The binder covers a patch of its target made up of several β-strands, a helix and a loop near the N-terminus. The target is a YgiT-type zinc finger domain-containing protein from Clostridia, possibly just one domain of it, and the binder is a nanobody.

Target: MNDRCFKCGGKLEKKETRIEKWVNDKLIVIEHVPVFECVECGERYFDADTSLKLDEYFYEKKPVKTIEVPVFEYKES

Starting nanobody: QVQLVESGGGLVQAGGSLRLSCAASGRTLNDYAIGWFRQAQGKEREFVATINWSDGSTYYTNSVKGRFTISRDDATNTVYLQMNSLKPEDTAIYYCAAARVFYDSSGYPILSHMYWGQGTQVTVSS

This is the structural model for those sequences.
Amino acid sequence: MNDRCFKCGGKLEKKETRIEKWVNDKLIVIEHVPVFECVECGERYFDADTSLKLDEYFYEKKPVKTIEVPVFEYKES
Amino acid sequence: QVQLVESGGGLVQAGGSLRLSCAASGRTLNDYAIGWFRQAQGKEREFVATINWSDGSTYYTNSVKGRFTISRDDATNTVYLQMNSLKPEDTAIYYCAAARVFYDSSGYPILSHMYWGQGTQVTVSS
């Protein structure tokens, strides 16, 4: 991974984030995803390896757990 | 995977206009942001403009707002940069760039590694 920001040239710092995406009517959550953040402007990047692995989680791998999500329907009665 | 081919650069007098084109191929662009960077001689590459393919939203660096317009053509997978009211300080090599966009749980964008075109020279004479 280049250690410089493409937008401003600032130094990149490694952090972690959580990714959520709807895939085929299921909400997929991926925790502890490595991300590189510019200390100057805050722009964030995935390296190529991370980008490829995210597709595996979205479309191929089985989850380690599931969580319950409450769903409401708005009504004006 | 994504291939980018720029065209439309050239020599123009100050106050003139040019339109740059970037043809993208190799994949469906639905999750991509595509845009332009430039590098003047002796300076670092700087961001110019971007368009998010999914919703058409655009963003510009301050020095080009009101003068440059980025747009897209879905039928040809092409991004355009219309450059009006050109100034000598706009002289640079202009690069098309593309990155896949992911979003964190708060909805903020995260960019993949960048694909780059070969660049096209824009020279603005005084």

Numbering is sequential along each chain, without an antibody scheme. The nanobody's CDR3 lies against the target's strands and helix, while its framework and CDR2 meet target Phe6 and Lys7 in the loop. All structures and effects on binding here are a model's presumably reasonable estimates, and none has been measured. Every substitution is in the nanobody and is made on the running best, initially the starting sequence.

## Design 1

With P109F and L111Q, the nanobody is predicted to bind much more weakly. CDR3 Pro109 originally just grazes target Arg44, while Leu111 rests on target Tyr45 and forms backbone hydrogen bonds with Arg44 and Phe46. The variant cannot be placed reliably, so its new contacts are unknown.

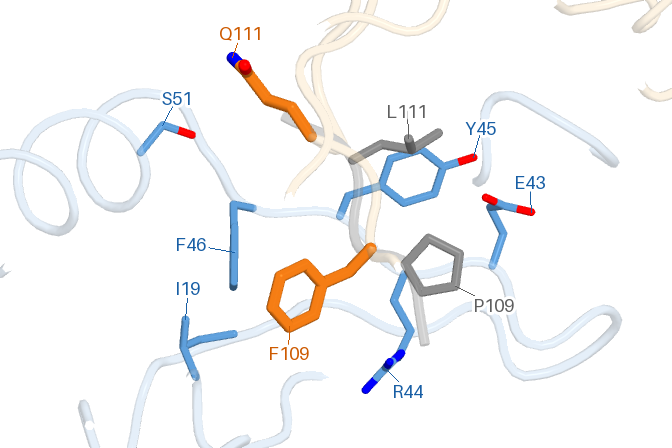
L111Q and P109F overlaid on the earlier pose near target Arg44 and Tyr45, with old side chains gray, new ones orange and target residues blue. Here and below, any dashes link polar atoms that lie close in one sampled model; a bond that most other predictions lack is treated as absent in the text.

## Design 2

R100Y, D104R and L111I sharply decrease predicted affinity. They remove two CDR3 salt bridges, Arg100 to target Asp55 and Asp104 to target Arg44. The pose is uncertain, but an arginine at 104 would plausibly repel Arg44.

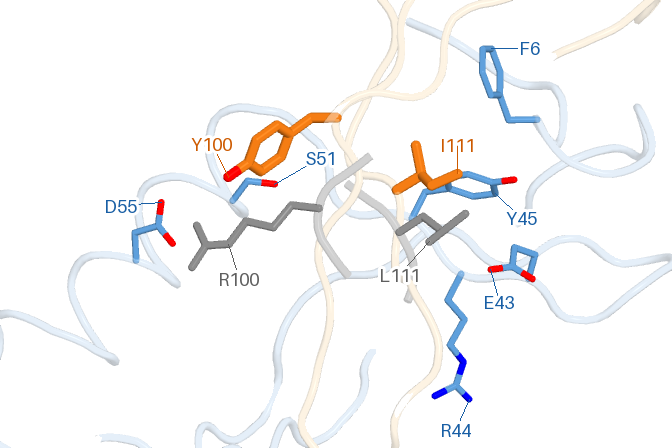
L111I and R100Y with target Arg44, Tyr45 and Asp55.

## Design 3

The design carrying F102I, I110S and L111F is expected to be a far weaker binder. CDR3 Phe102 normally lies against target Phe46, Leu54 and Phe58, and Ile110 against target Val35 and Arg44 through Phe46. No trustworthy pose emerges; shrinking both side chains may leave this largely hydrophobic surface poorly covered.

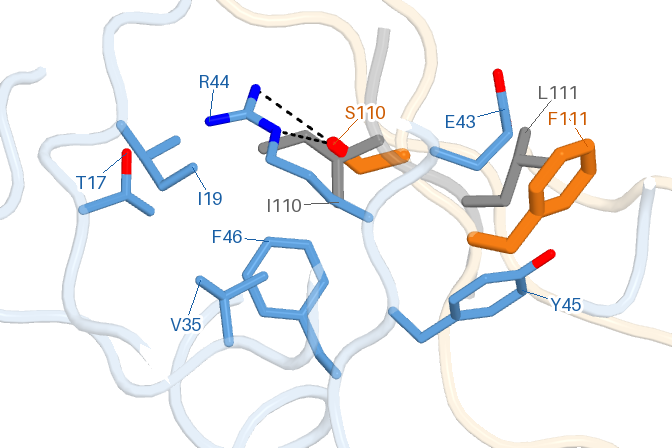
L111F and I110S with target Val35, Tyr45 and Phe46.

## Design 4

Together, Y103K, S105D and H113A are predicted to diminish binding greatly. In the starting CDR3, Tyr103 skims target Ile19 and Glu20, Ser105 sits against target Arg18 and Glu20, and His113 touches target Ala48. Aspartate could be repelled by Glu20, though the placement is too uncertain to tell.

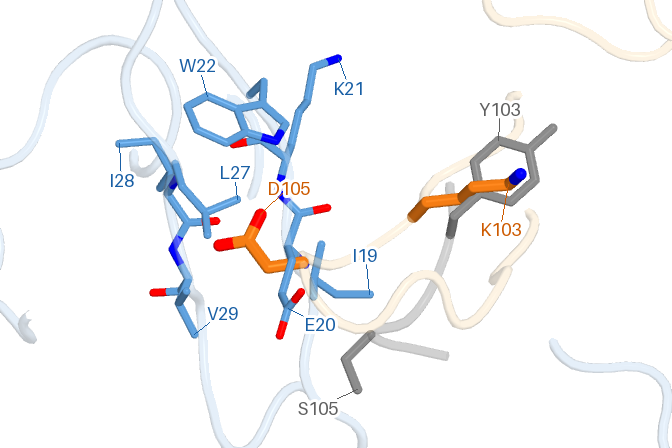
S105D and Y103K overlaid on the earlier pose near target Ile19, Glu20 and Lys21.

## Design 5

Predicted affinity falls steeply with F102S, Y103F and L111Y. Serine cannot reproduce the hydrophobic contact of Phe102 with the target helix, which is a likely cost. Without a dependable pose, the effects of the two new aromatic rings are unclear.

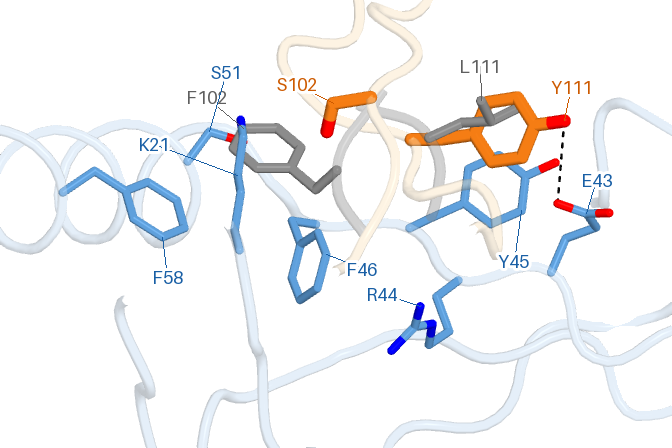
L111Y and F102S with target Tyr45, Phe46 and Phe58.

## Design 6

Y103W, S105Q and I110F give a nanobody expected to bind far more weakly. All three enlarge side chains that face the target's strands. Crowding is a reasonable guess, particularly where Ile110 meets target Val35 and Phe46, but the model finds no convincing arrangement.

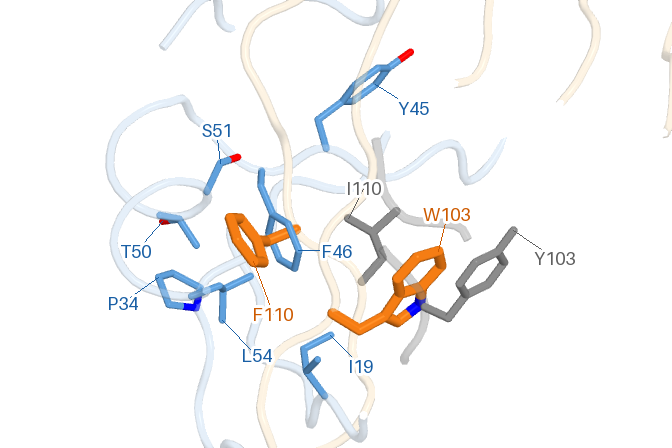
I110F and Y103W overlaid on the earlier pose near target Ile19, Tyr45 and Phe46.

## Design 7

S105T with L111A is predicted to diminish binding. Threonine adds a branch where Ser105 hydrogen-bonds to the backbone of target Arg18, and alanine removes most of the side chain that covers target Tyr45. Either could matter, and the pose is again unresolved.

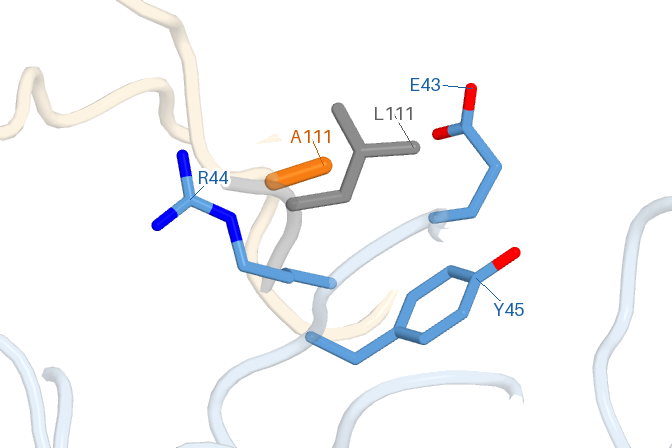
L111A with target Glu43, Arg44 and Tyr45.

## Design 8

Combining D31S, D104S and I110Y is expected to make a weaker binder. Asp31, in CDR1, only brushes target Lys21. Losing the charge that pairs with target Arg44, or fitting a ring into the space of Ile110, seems more consequential, although no reliable pose confirms this.

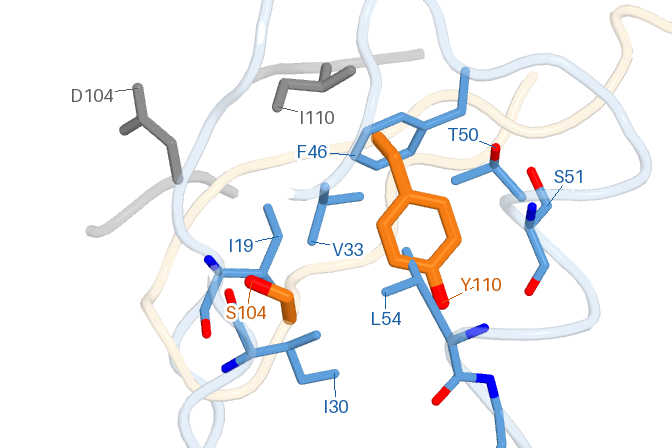
I110Y and D104S overlaid on the earlier pose near target Ile19, Phe46 and Leu54.

## Design 9

F102W, D104V and S105N bring a large decrease in predicted affinity, and the nanobody has no settled position. Valine cannot keep the salt bridge to target Arg44. Tryptophan remains aromatic but may be too big for the site formed by target Phe46, Leu54 and Phe58.

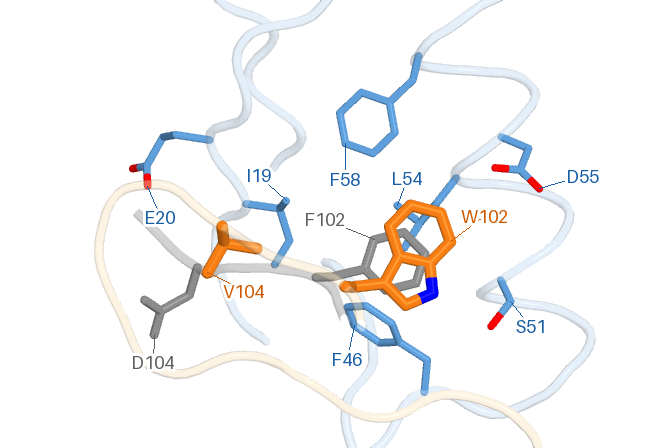
F102W and D104V with target Phe46, Leu54 and Phe58.

## Design 10

The R100N, Y103F and L111K variant is predicted to bind much more weakly. Asparagine gives up the salt bridge to target Asp55, and lysine brings a positive charge to the strand bearing target Arg44. The doubtful pose leaves their shares unknown, and the starting sequence remains the running best.

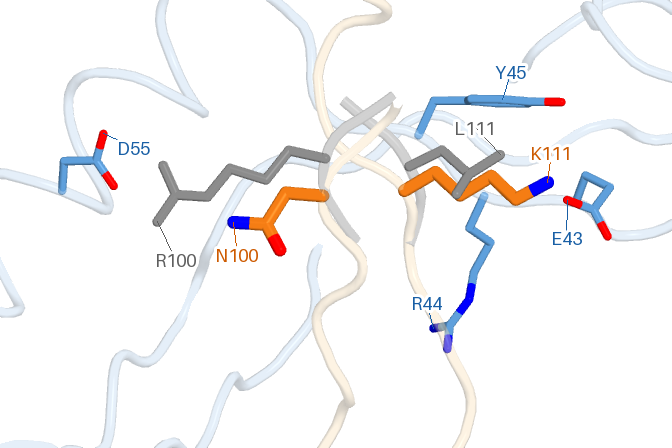
L111K and R100N with target Arg44, Tyr45 and Asp55.

## Design 11

With S105D, P109V and L111F, predicted affinity decreases. The backbone hydrogen bonds at 105 and 111 survive, and Val109 grazes target Arg44 as proline does. However, Asp105 sits close to the like charge of target Glu20, and Phe111 leans on target Glu43 instead of Tyr45. These changes may outweigh a new hydrogen bond from CDR2 Tyr59 to target Lys7.

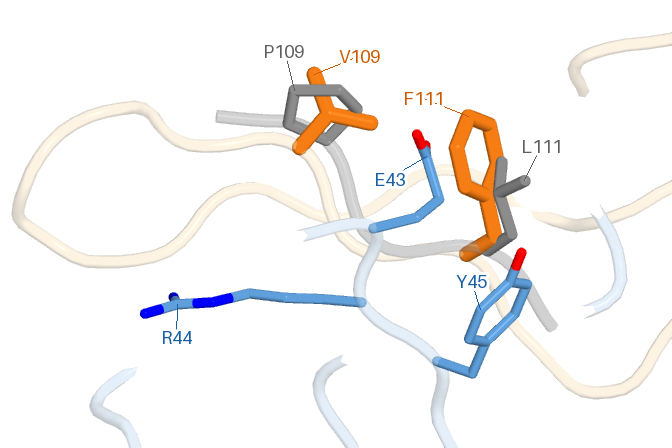
L111F and P109V with target Glu43, Arg44 and Tyr45.

## Design 12

R100E, I110V and H113L are predicted to boost binding. Arg100 pairs with target Asp55 but lies near target Lys21; Glu100 turns that likely repulsion into a salt bridge with Lys21. The smaller Val110 keeps all the partners of isoleucine. Leu113 still touches target Ala48 and adds a hydrogen bond to target Ser51 involving the backbone.

Nearby, Phe102 now also reaches target Ile19 and Lys21, and Tyr103 forms a backbone hydrogen bond with target Glu20. Ser105 trades packing against Glu20 for a hydrogen bond to it. CDR3 appears to seat better along this strand, and all three substitutions enter the running best.

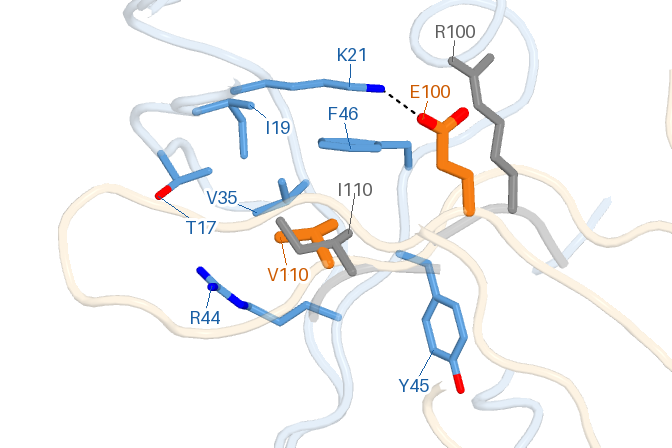
I110V and R100E with target Lys21, Val35 and Phe46.

## Design 13

D31Y plus L111Q is expected to yield a weaker binder. Tyr31 makes no lasting contact with the target. Gln111 keeps the backbone hydrogen bonds and the contact with target Tyr45, but lacks the packing against target Glu43 that Leu111 has in the running best. Leucine's nonpolar shape may suit this surface better.

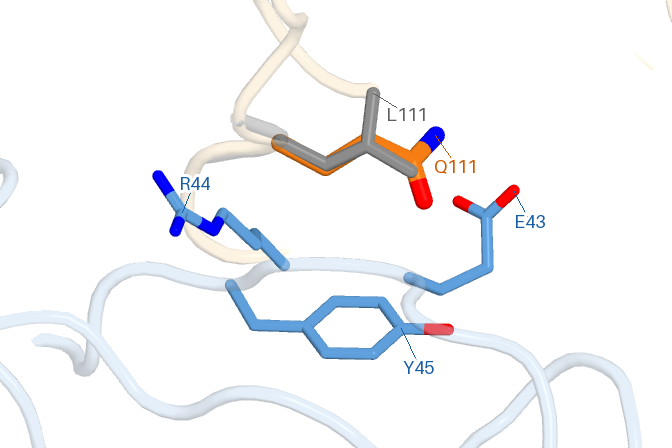
L111Q with target Glu43, Arg44 and Tyr45.

## Design 14

S105D and the reversion V110I decrease predicted affinity. Asp105 keeps the backbone pairing with target Arg18 but loses serine's additional hydrogen bonds to Arg18 and Glu20. Ile110 extends to target Thr17, while Asp104 loses contact with Thr17 and Leu111 with target Glu43. The extra methyl group may be nudging its neighbours away.

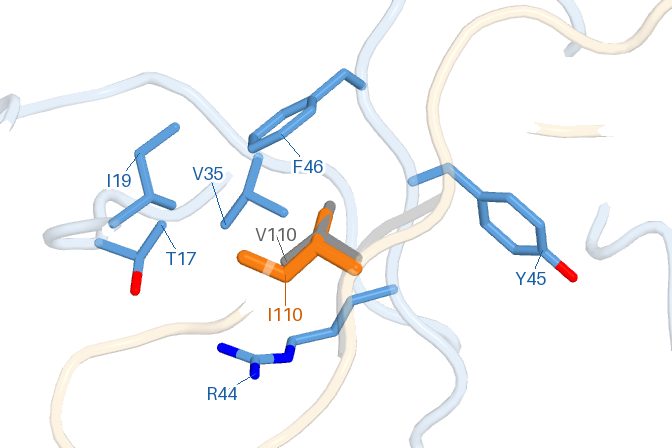
V110I with target Thr17, Val35 and Phe46.

## Design 15

The nanobody with D104E and S105H is predicted to bind far more weakly, and its position becomes uncertain. Glutamate preserves the charge of Asp104 but may be too long to fit between target Thr17 and Arg44. Histidine is much bulkier than the serine that bonds to target Arg18 and Glu20.

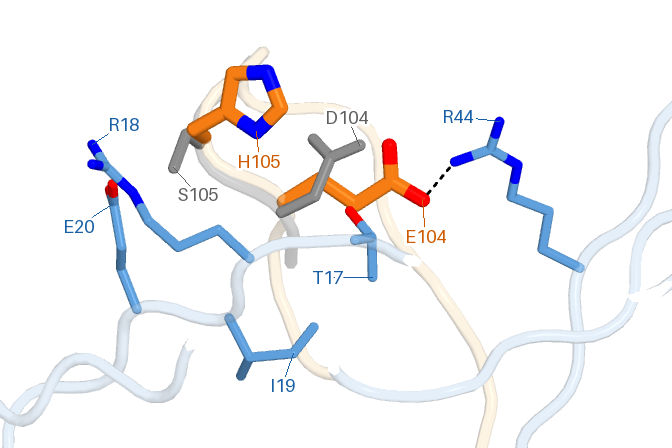
D104E and S105H with target Thr17, Arg18, Glu20 and Arg44.

## Design 16

F102E and D104E are predicted to diminish binding severely. Phe102 spans target Ile19, Lys21, Phe46, Leu54 and Phe58, and a carboxylate in this mostly nonpolar site would probably be costly to bury. No credible pose is available to check that inference.

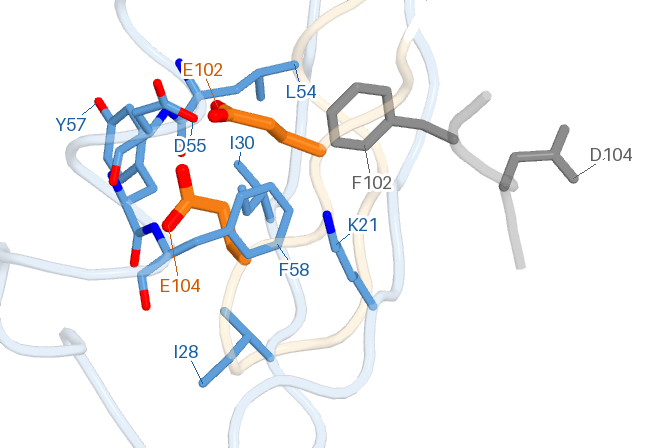
D104E and F102E overlaid on the earlier pose near target Lys21, Leu54 and Phe58.

## Design 17

With N52R and Y108E, the nanobody is expected to be a stronger binder. CDR2 position 52 has no steady target contact before or after, and CDR3 Glu108 keeps the backbone-mediated hydrogen bond that tyrosine makes to target Arg44. An acidic residue may suit the vicinity of Arg44, but no new salt bridge appears, so the direct contacts do not explain the gain.

Elsewhere, the Pro109 backbone bonds to target Arg44, Ser112 replaces Leu113 in bonding to target Ser51, and Leu113 takes over from Met114 against target Phe6. Asp104 no longer touches target Thr17. Both substitutions join the running best.

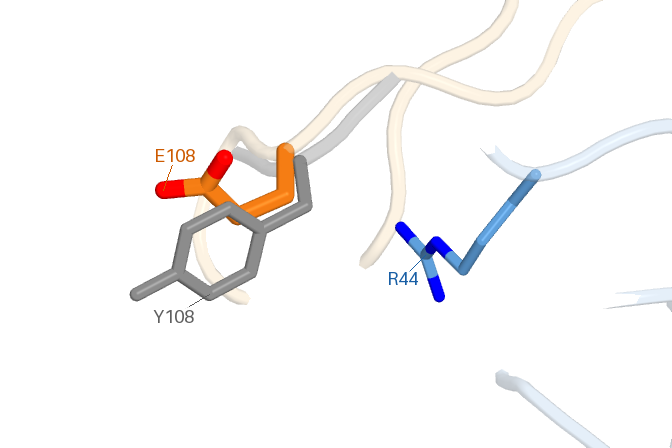
Y108E with target Arg44.

## Design 18

Predicted affinity drops sharply with S105D and L111I. Asp105 loses serine's extra hydrogen bonds and again lies near negatively charged target Glu20. Ile111 holds its backbone bonds and target Tyr45 but lets go of target Glu43. A new contact between Ser112 and target Phe46 apparently does not compensate.

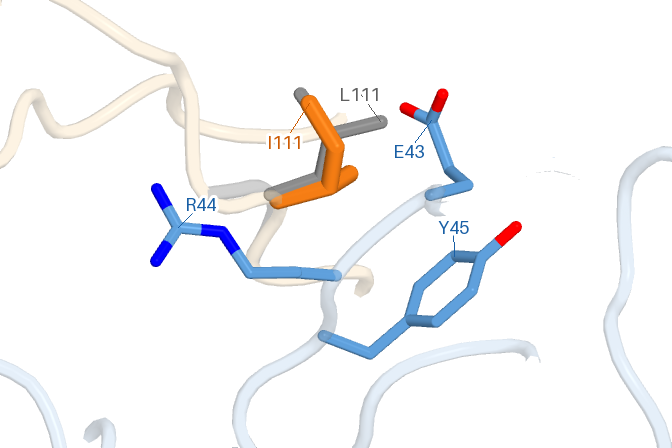
L111I with target Glu43, Arg44 and Tyr45.

## Design 19

E108D, V110I and M114N make what is expected to be a much weaker binder. Asp108 retains the hydrogen bond to target Arg44 and Ile110 again reaches target Thr17, but Asn114 only skims target Ser51, where methionine packs. Tyr59 leaves target Lys7, Ser105 loses a hydrogen bond to target Arg18, and Glu100 comes near the like charge of target Asp55. These scattered changes suggest a poorer overall fit.

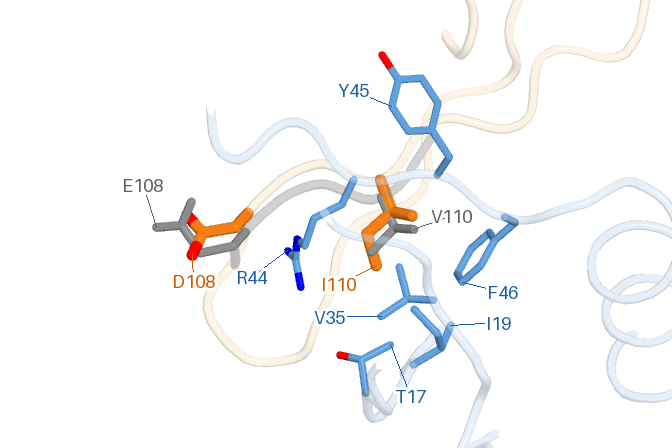
V110I and E108D with target Thr17, Val35 and Arg44.

## Final design

Design 17 is the best overall, carrying N52R, R100E, Y108E, I110V and H113L. It is predicted to bind much more tightly than the starting nanobody, with moderate confidence in the modelled interface.

Final nanobody: QVQLVESGGGLVQAGGSLRLSCAASGRTLNDYAIGWFRQAQGKEREFVATIRWSDGSTYYTNSVKGRFTISRDDATNTVYLQMNSLKPEDTAIYYCAAAEVFYDSSGEPVLSLMYWGQGTQVTVSS

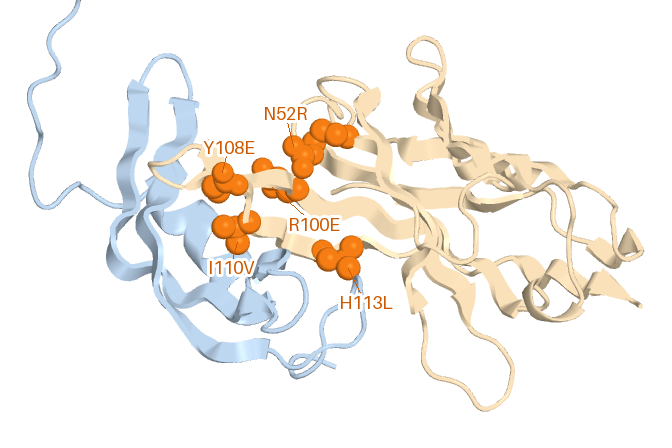
The final complex, with the target pale blue, the nanobody pale orange and side chains that differ from the start as orange spheres.

## What the target wants

The predictions favor a CDR3 that pairs its backbone with two target strands: nanobody positions 103 and 105 with Glu20 and Arg18, and position 111 with Arg44 and Phe46. Between them, they favor phenylalanine at 102 against target Phe46, Leu54 and Phe58, compact valine at 110 near target Val35, and leucine at 111 over target Glu43 and Tyr45. Nanobody Phe37, Leu113 and Trp116 cover target Phe6, while Phe47 and Tyr59 meet target Lys7.

The preferred polar groups are glutamate at 100 for target Lys21, aspartate at 104 for target Arg44, and a small serine at 105 that can bond to target Arg18 and Glu20. Arg52 and Glu108 are favored as a pair, for unclear reasons.

The predictions disfavor aspartate or bulk at 105, polar residues at 102, rings at 110, and every tested replacement of Asp104 or Leu111. Because substitutions always come in groups, these preferences are inferences from combined changes, and none is established for a single position.